Q: How does an antibody grip a surface crowded with aspartates and glutamates, whose charges are costly to pull out of water? That is the problem at this site on a cupin from Halobacteria.

The target is MTLDAGEAVAAHDHPEREIVLYLIEGAIELTLDDEEYDLTAGDIVRFDGRREVSPRAIEPSVALILLAERSSD

The starting Fv is VH: QVQLVQSGAEVKKPGASVKVSCRASGYTFTGDRISWVRQAPGQGLEWMGWINANSGITDYSQKLQGRVTMTTDTSTNTVYMELRTLQSDDTAVYYCARELIDPETKRRYGGLDVWGQGTTVTVSS VL: DVVMTQSPLSLPVTLGQPASISCRSSQSSLSSYSYLRVNWFQQGPGQSPRRLIYKASDRDSGVPDRFSGSGSGTDFTLKISRVEAEDVGVYYCMQHFQGRYTFGGGTKVEIK

The predicted pose of the binder on its target:
């Protein structure tokens, strides 16, 4: 995932997935449901895909996103 | 006691600049965002922008983009807001206010929980 | 940007009586959690603003339980169950999302 400064992804979810976001470069404001996080290069976040997620880049950013399939529940 | 301590009142002419300081007392910045909010006489609160007190990353309100610069000096636990090309409608009380960020989890804990005492800036011709 | 519309602009109340302040967000609901970023501030005469309520309904430390916040979607309310003399001042709602902040126009609470 590549985001320009000020670019945001609208709030969304990935049901049936577990998400890992690795911020390679830049700075991102990450909103997860009612929680907000300030991420910088090198930060890793893991979360349940049922949560509502919305990243916004403060700086030009590059992130690796892994979507792992959940086997049950 | 956790406080934000601001520099003293300023009187300026139109076209000049002002630089207001905001120092953390009773704690050290740990990645906090410091927002600047101003209030013209008899008016409401207007958000100006924020700075991350450690990284220096900023985000400014669209209205003030190009006229405002925020900086940080981690060695003195102080952030600064400079407003350039002052006009009479910039006459206001200028507040700094913090948004706490957990340095371990990177989580922001909502709103503007601690406010400075305010700095009166008067722009008169 | 979000616009926060407060009403009333002025609220004269009798000591010991309830007070209610309304705030409406112009933000279309793109997220079910946007209302959780609504805060309420109190500004006494000649004082800095003080946060009362965050996440629409959670009281800040040291805030008396006579203050309560509520709301959902775009409509939010601050209530004071029994107004005391120390409650005089201007009250502001504020919404923040992705690091940007918008204040309402304020409501002046006075004892009549």
């Amino acid at each position: 995932m590549t985001l320009d400064a000020g670019e945001a992804v609208a709030a969304h979810d990935h049901p049936e997935r577990e998400i890992v976001l690795y911020l390679i470069e830049g700075a991102i404001e990450l909103t997860l449901d009612d929680e907000e996080y300030d991420l910088t290069a090198g930060d890793i976040v893991r979360f349940d895909g049922r949560r509502e997620v919305s990243p916004r880049a403060i700086e030009p950013s590059v992130a690796l996103i892994l979507l792992a399939e959940r086997s049950s529940d | 006691q956790v406080q934000l301590v601001q520099s003293g009142a300023e009187v300026k002419k139109p076209g000049a600049s002002v630089k207001v300081s905001c120092r953390a007392s009773g704690y050290t910045f740990t990645g906090d965002r410091i927002s600047w909010v101003r209030q013209a006489p008899g008016q409401g609160l207007e958000w100006m922008g924020w700075i991350n007190a450690n990284s220096g990353i900023t985000d400014y309100s669209q209205k003030l983009q190009g006229r405002v610069t925020m900086t940080t000096d981690t060695s003195t636990n102080t952030v600064y807001m400079e407003l350039r090309t002052l006009q009479s409608d910039d006459t206001a009380v200028y507040y700094c206010a913090r948004e706490l960020i957990d340095p371990e989890t990177k989580r922001r804990y909502g709103g503007l929980d601690v406010w400075g005492q305010g700095t009166t800036v008067t722009v008169s011709s | 940007d979000v616009v926060m519309t407060q009403s009333p602009l002025s609220l004269p109340v009798t000591l010991g009586q309830p007070a209610s302040i309304s705030c409406r967000s112009s933000q279309s609901s793109l997220s079910s959690y946007s209302y959780l970023r609504v805060n309420w501030f109190q500004q006494g005469p000649g004082q800095s603003p003080r946060r009362l309520i965050y996440k629409a309904s959670d009281r800040d430390s040291g805030v008396p339980d006579r203050f309560s916040g509520s709301g959902s979607g775009t409509d939010f309310t601050l209530k004071i169950s029994r107004v005391e003399a120390e409650d005089v001042g201007v009250y502001y709602c504020m919404q923040h999302f992705q690091g940007r902040y918008t204040f309402g126009g304020g409501t002046k609470v006075e004892i009549k």

A: Each buried carboxylate needs partners to replace that water. The structures and binding changes here are computational predictions, not observations. H: and L: mark the antibody's heavy and light chains, target residues have no prefix, and numbering is sequential along each chain.

Q: Is H:R107W predicted to improve on the starting design?

A: No, it is a step backward. In CDR-H3, H:Arg107 lies against Glu35 and Tyr37 and forms a salt bridge with Glu35. Tryptophan keeps only the Tyr37 contact, which suggests that aromatic bulk cannot replace the charge pair. The start remains the running best.

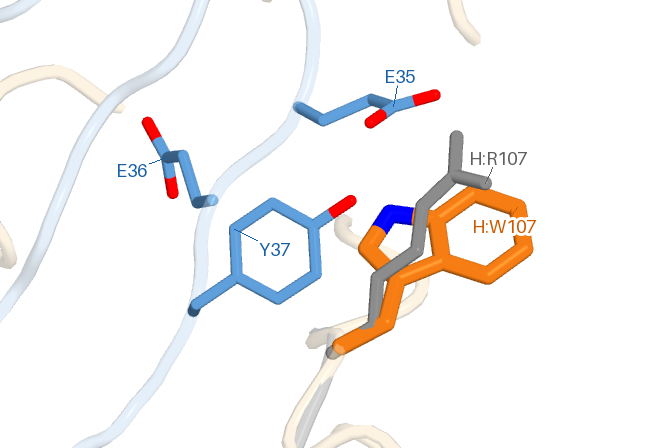
H:R107W beside Glu35, Glu36 and Tyr37, with the old side chain gray, the new one orange and target residues blue. These views use one predicted model apiece and draw its polar contacts as dashes; the text counts only contacts that most of the models share.

Q: Do H:R33K, H:W50Y and L:Y33Q together strengthen or weaken the complex?

A: Neither, by prediction, so they are left behind. Lysine keeps the arginine's salt bridge to Glu29 but not to Asp38. H:Tyr50 trades packing on Ile58 for a hydrogen bond to Glu29, and L:Gln33 touches Asp33 but lets go of Asp34 and Glu52. New contacts, including a hydrogen bond from H:Asn52 to Asp38, may offset the losses.

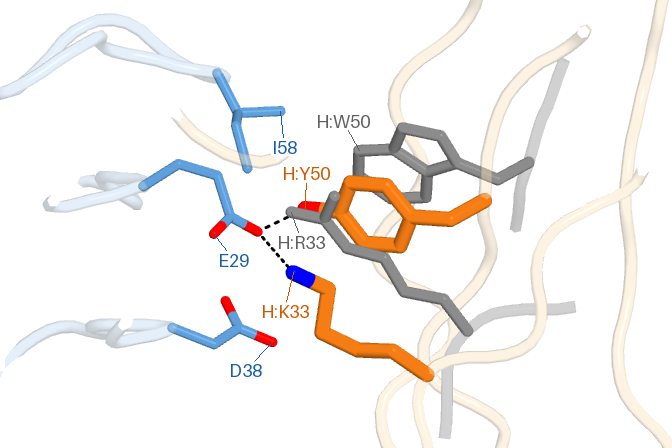
H:R33K and H:W50Y near Glu29, Asp38 and Ile58.

Q: Do H:K106R, H:R108E and L:R37K weaken or strengthen binding?

A: They greatly weaken predicted binding, and no reliable bound structure emerges. H:Arg108 pairs with Glu29, Glu36 and Asp38, so a glutamate there would face three like charges. That is the likeliest cause, though the milder swaps could also disturb the bridges from H:Lys106 to Asp43 and from L:Arg37 to Glu36.

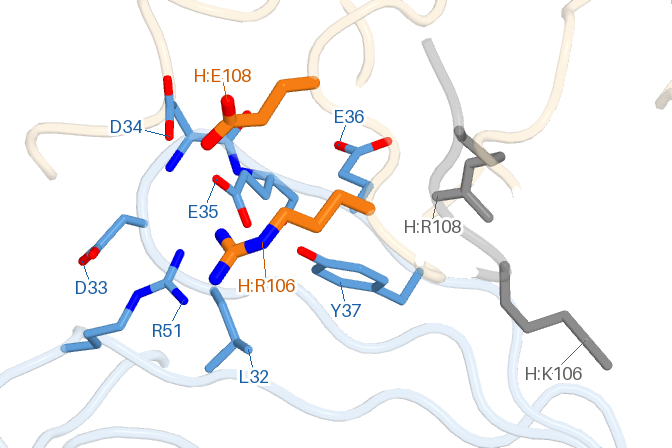
H:R108E and H:K106R overlaid on the earlier pose, with Glu35, Glu36 and Tyr37.

Q: Does L:L36P make the association less stable?

A: Yes, it is predicted to. The leucine only grazes Asp34, and proline makes no lasting contact. Packing on Asp34 passes from L:Tyr33 to L:Tyr35, hinting that proline's constrained backbone reshapes CDR-L1.

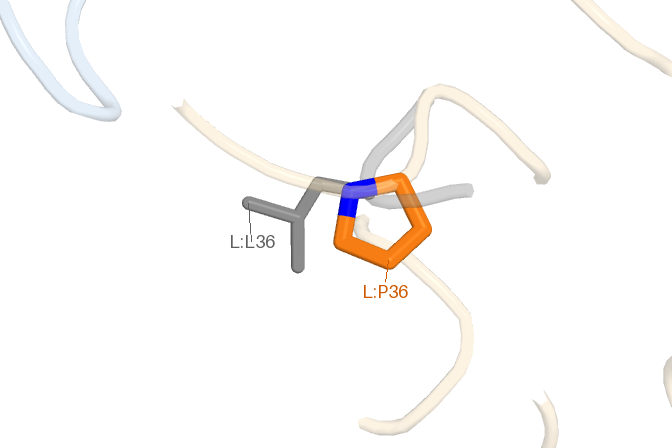
L:L36P, with the old binder overlaid on the new pose.

Q: Suppose H:I57T were present. Would this be a poorer binder?

A: No, it is expected to be about as good, and is not kept. Isoleucine rests on Glu59, whereas threonine hydrogen-bonds to it and rests on Ile58, apparently an even trade in CDR-H2.

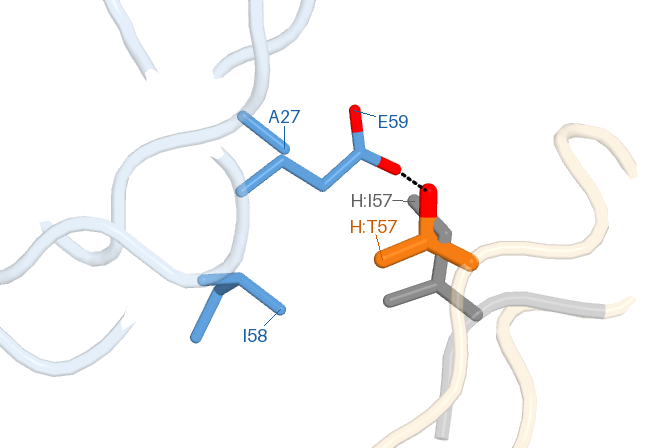
H:I57T near Ala27, Ile58 and Glu59.

Q: Is L:Q98E predicted to improve on the running best?

A: No, it is roughly equal, so the start stands. Both residues lie against Arg56 and hydrogen-bond to it through the CDR-L3 backbone. The added charge gains no salt bridge, which may be why little changes.

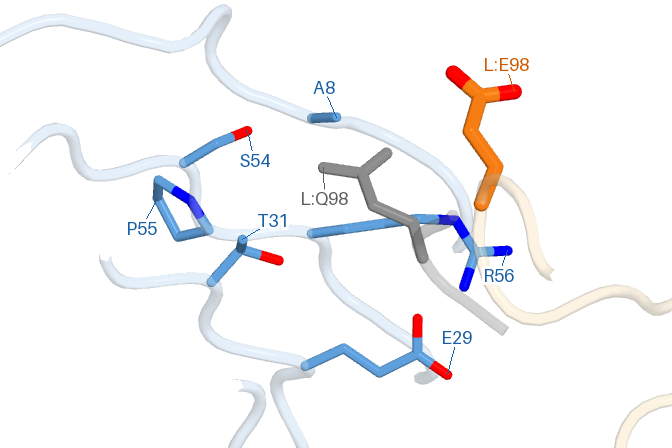
L:Q98E near Ser54, Pro55 and Arg56.

Q: Do H:D59Y, H:R107G and L:S31R strengthen or weaken the complex?

A: They weaken the modelled complex sharply, leaving its arrangement uncertain. The heavy-chain changes remove the charge partners of Arg56 and Glu35, and glycine may loosen CDR-H3. L:Ser31 only brushes Ala11 and Glu52, but the effect of arginine there cannot be separated from the rest.

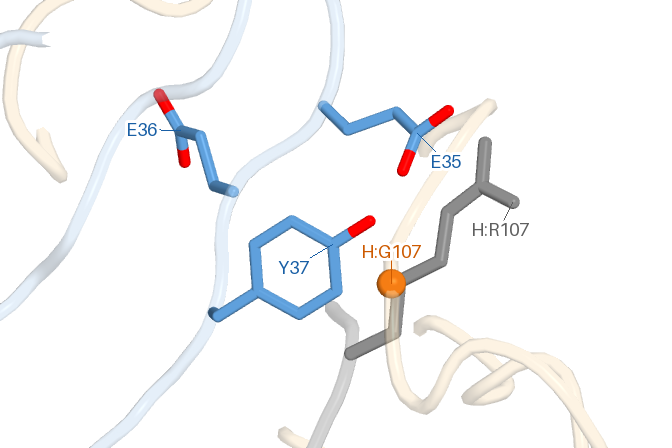
H:R107G beside Glu35, Glu36 and Tyr37.

Q: Does L:Y33K weaken or strengthen binding?

A: Neither; predicted binding is steady, and tyrosine stays. Lysine preserves the packing on Asp33 and Glu52, swaps that on Asp34 for a backbone hydrogen bond, and reaches the backbone of Arg50. Even among these acids, it forms no salt bridge.

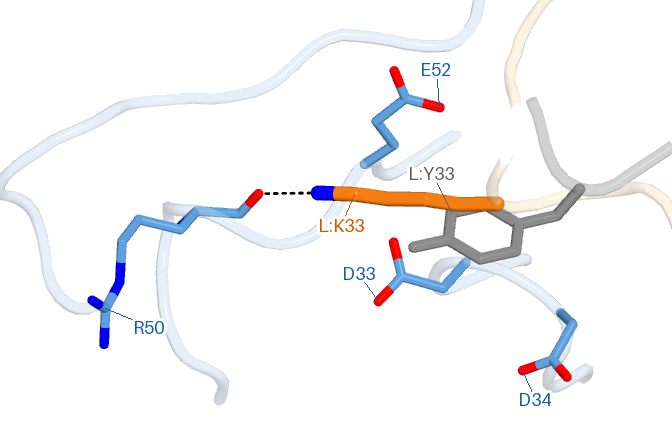
L:Y33K among Asp33, Asp34, Arg50 and Glu52.

Q: Does L:D58N make the association less stable?

A: No, the computed association is more stable, and this becomes the running best. Neither residue at this CDR-L2 position holds a target contact. Elsewhere, L:His96 gains a hydrogen bond to Glu36, while H:Arg108 loses its Glu29 bridge and L:Arg37 its packing on Glu36. These shifts do not explain the gain; reduced long-range repulsion from the acidic target might.

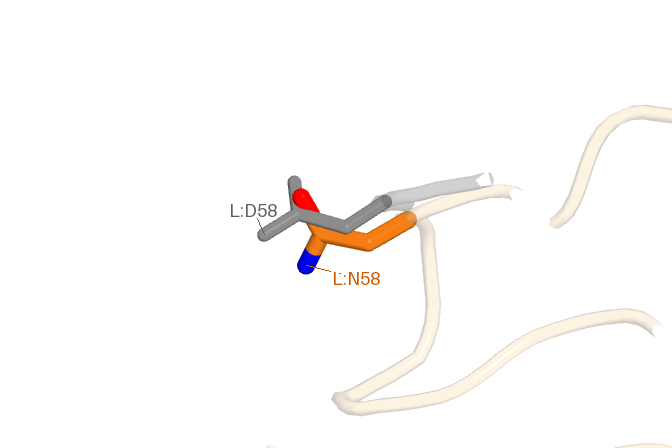
L:D58N, with no target residue close enough to draw.

Q: Suppose H:R107L, L:S31G and L:R37N were added. Would this be a poorer binder?

A: Yes, it is predicted to be poorer. Leucine preserves the packing on Glu35 and Tyr37 but cannot form the salt bridge. L:Gly31 drops a hydrogen bond to Glu52, and L:Asn37 loses the arginine's links to Glu36 and the Asp33 backbone. The cost may be spread across these polar losses.

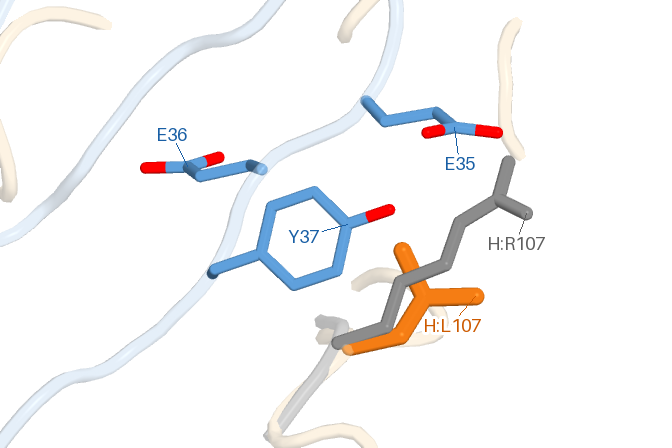
H:R107L beside Glu35, Glu36 and Tyr37.

Q: Are H:T105S, H:R107K and L:R37V predicted to improve on the running best?

A: No, they are a large step backward, with no trustworthy structure to inspect. H:Thr105 only skims Tyr37, so suspicion falls on the others. Lysine keeps the charge facing Glu35 but lacks arginine's flat, multiply bonding tip, and the short valine cannot pair with Glu36.

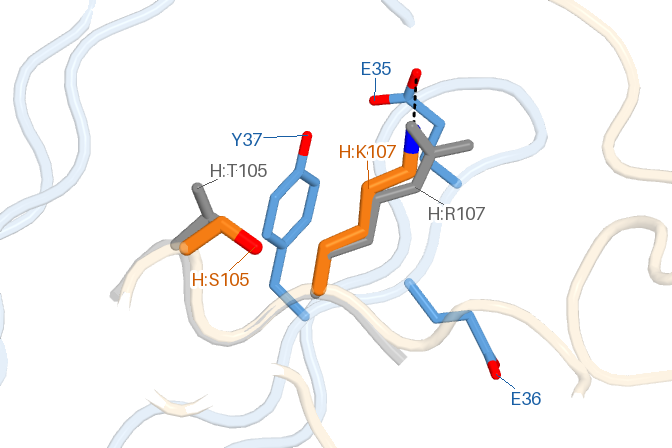
H:R107K and H:T105S beside Glu35, Glu36 and Tyr37.

Q: Do H:K106L, H:R108N and L:Q98Y strengthen or weaken the complex?

A: They weaken it severely in the prediction, which cannot place the antibody with confidence. The CDR-H3 changes remove the charges that pair with Asp43, Glu36 and Asp38, and may unsettle the loop's backbone hydrogen bonds to that strand. Tyrosine also adds bulk beside Arg56, with unknown effect.

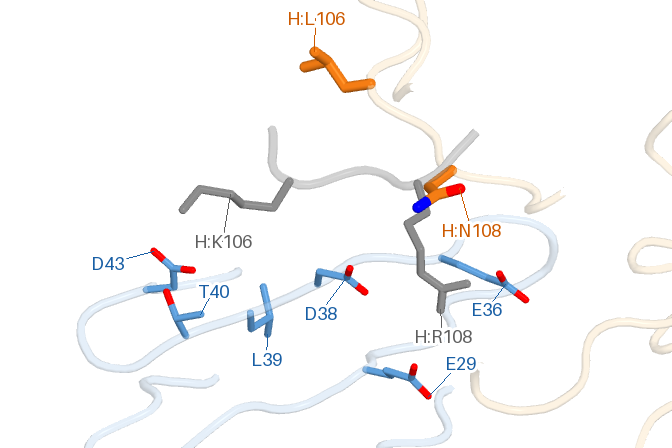
H:K106L and H:R108N overlaid on the earlier pose, with Glu29, Glu36, Asp38 and Asp43.

Q: Do H:I101T, L:S34A and L:R37F weaken or strengthen binding?

A: They strengthen predicted binding, and all three join the running best. L:Phe37 gives up the Glu36 salt bridge and the Asp33 hydrogen bond to lie across Thr31, Asp34 and Glu36. H:Thr101 eases away from Asp38, L:Ala34 has no regular contact, like the serine before it, and H:Arg108 regains Glu29. Acidic side chains have carbon stems that a ring can cover, so the phenylalanine plausibly helps, though this step does not isolate it.

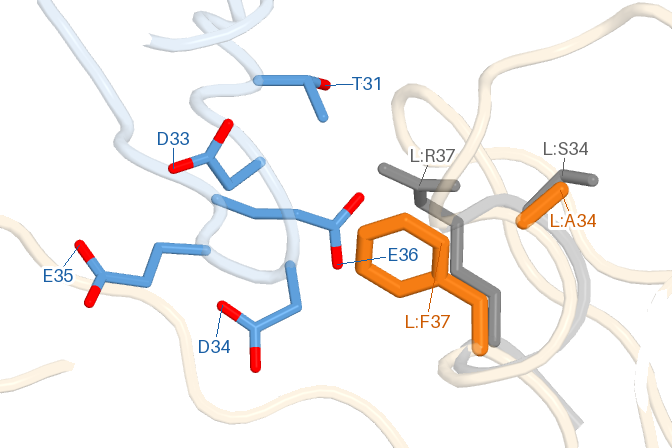
L:R37F and L:S34A near Thr31, Asp34 and Glu36.

Q: Do H:I57L, L:L30G and L:S31G make the association less stable?

A: No, the modelled association is more stable, and this is the new running best. H:Leu57 covers both Ile58 and Glu59, where isoleucine at this stage covers only Ile58. The glycines merely brush Ala11 and Glu52, and the serine's hydrogen bond to Glu52 goes. Broader packing or a more relaxed CDR-L1 could be responsible.

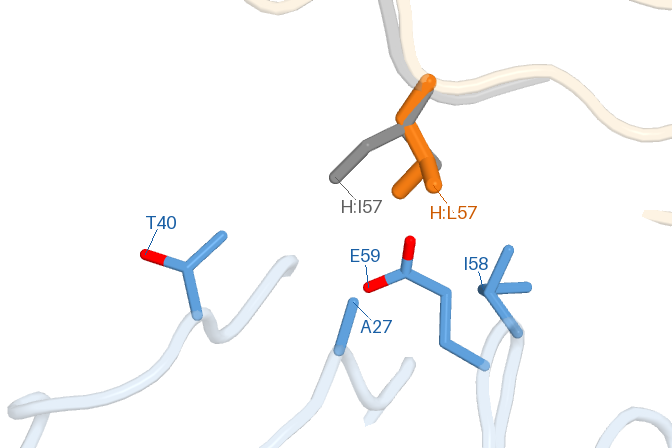
H:I57L near Ala27, Thr40, Ile58 and Glu59.

Q: Suppose H:R33N, L:S29E and L:S32K were present. Would this be a poorer binder?

A: Yes, a poorer one by prediction. In CDR-H1, asparagine forfeits the salt bridges to Glu29 and Asp38. L:Glu29 gains a backbone hydrogen bond with Ala11 but adds negative charge, and L:Lys32 trades a side-chain hydrogen bond to Glu52 for packing. The lost bridges probably outweigh the gains.

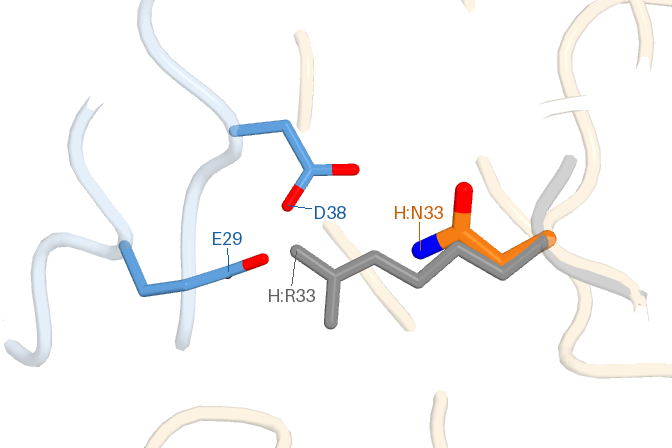
H:R33N near Glu29 and Asp38.

Q: Are H:R33W, H:R107Q and L:F97Y predicted to improve on the running best?

A: No, they fall far behind. H:Trp33 hydrogen-bonds to Asp38 and meets Ile58, and H:Gln107 still touches Tyr37, but the two arginines' bridges to Glu29, Asp38 and Glu35 are gone. L:Tyr97 also loses the phenylalanine's contact with Thr31. Neutral contacts seem a poor substitute for these charge pairs.

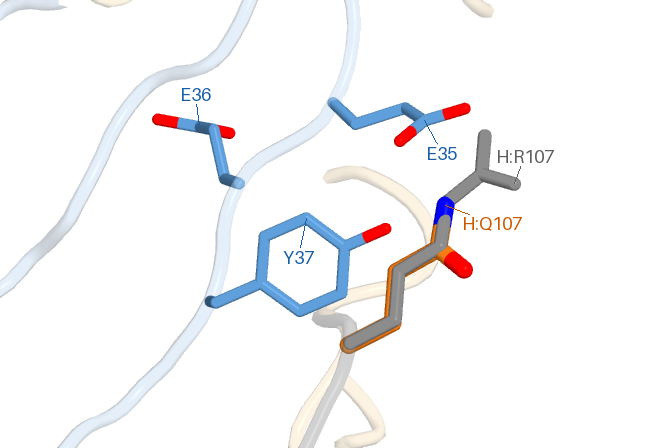
H:R107Q beside Glu35, Glu36 and Tyr37.

Q: Which design is best overall?

A: The one carrying H:I57L, H:I101T, L:L30G, L:S31G, L:S34A, L:R37F and L:D58N. It is predicted to bind far better than the start, with a confidently modelled interface.

Its sequence is VH: QVQLVQSGAEVKKPGASVKVSCRASGYTFTGDRISWVRQAPGQGLEWMGWINANSGLTDYSQKLQGRVTMTTDTSTNTVYMELRTLQSDDTAVYYCARELTDPETKRRYGGLDVWGQGTTVTVSS VL: DVVMTQSPLSLPVTLGQPASISCRSSQSSGGSYAYLFVNWFQQGPGQSPRRLIYKASNRDSGVPDRFSGSGSGTDFTLKISRVEAEDVGVYYCMQHFQGRYTFGGGTKVEIK

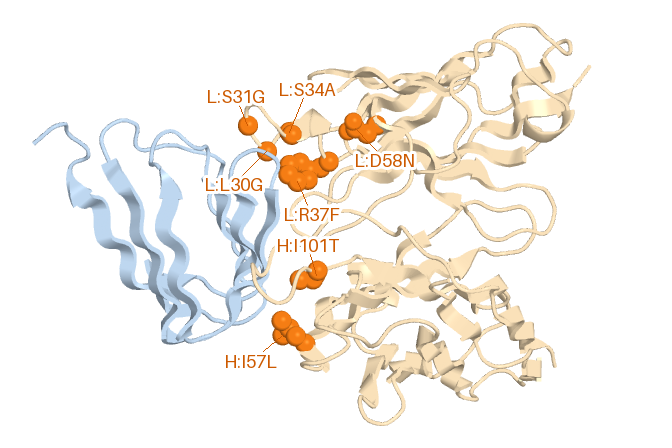
The final complex, with the target pale blue, the binder pale orange and side chains that differ from the start as orange spheres.

Q: What does this target want from a binder?

A: The predictions favor positive side chains placed directly against its acidic strands: H:Arg108 at Glu29, Glu36 and Asp38, H:Arg107 at Glu35, H:Lys106 at Asp43, and H:Arg33 at Glu29 and Asp38, where lysine is tolerated in one combination. Backbone hydrogen bonds from CDR-H3 reinforce these, and H:Asp59 pairs with Arg56.

Around that core they favor nonpolar packing, with L:Phe37 over Thr31, Asp34 and Glu36 and H:Leu57 on Ile58 and Glu59, though each arrives alongside other changes. They also favor neutral L:Asn58 over aspartate, even outside the contact surface.

They disfavor proline in place of L:Leu36, and every variant that replaces H:Arg107 or H:Arg108 or removes the charge of H:Arg33, mostly within combinations. Extra positive charge in CDR-L1 brings no predicted gain, so where a charge sits appears to matter more than simply adding one.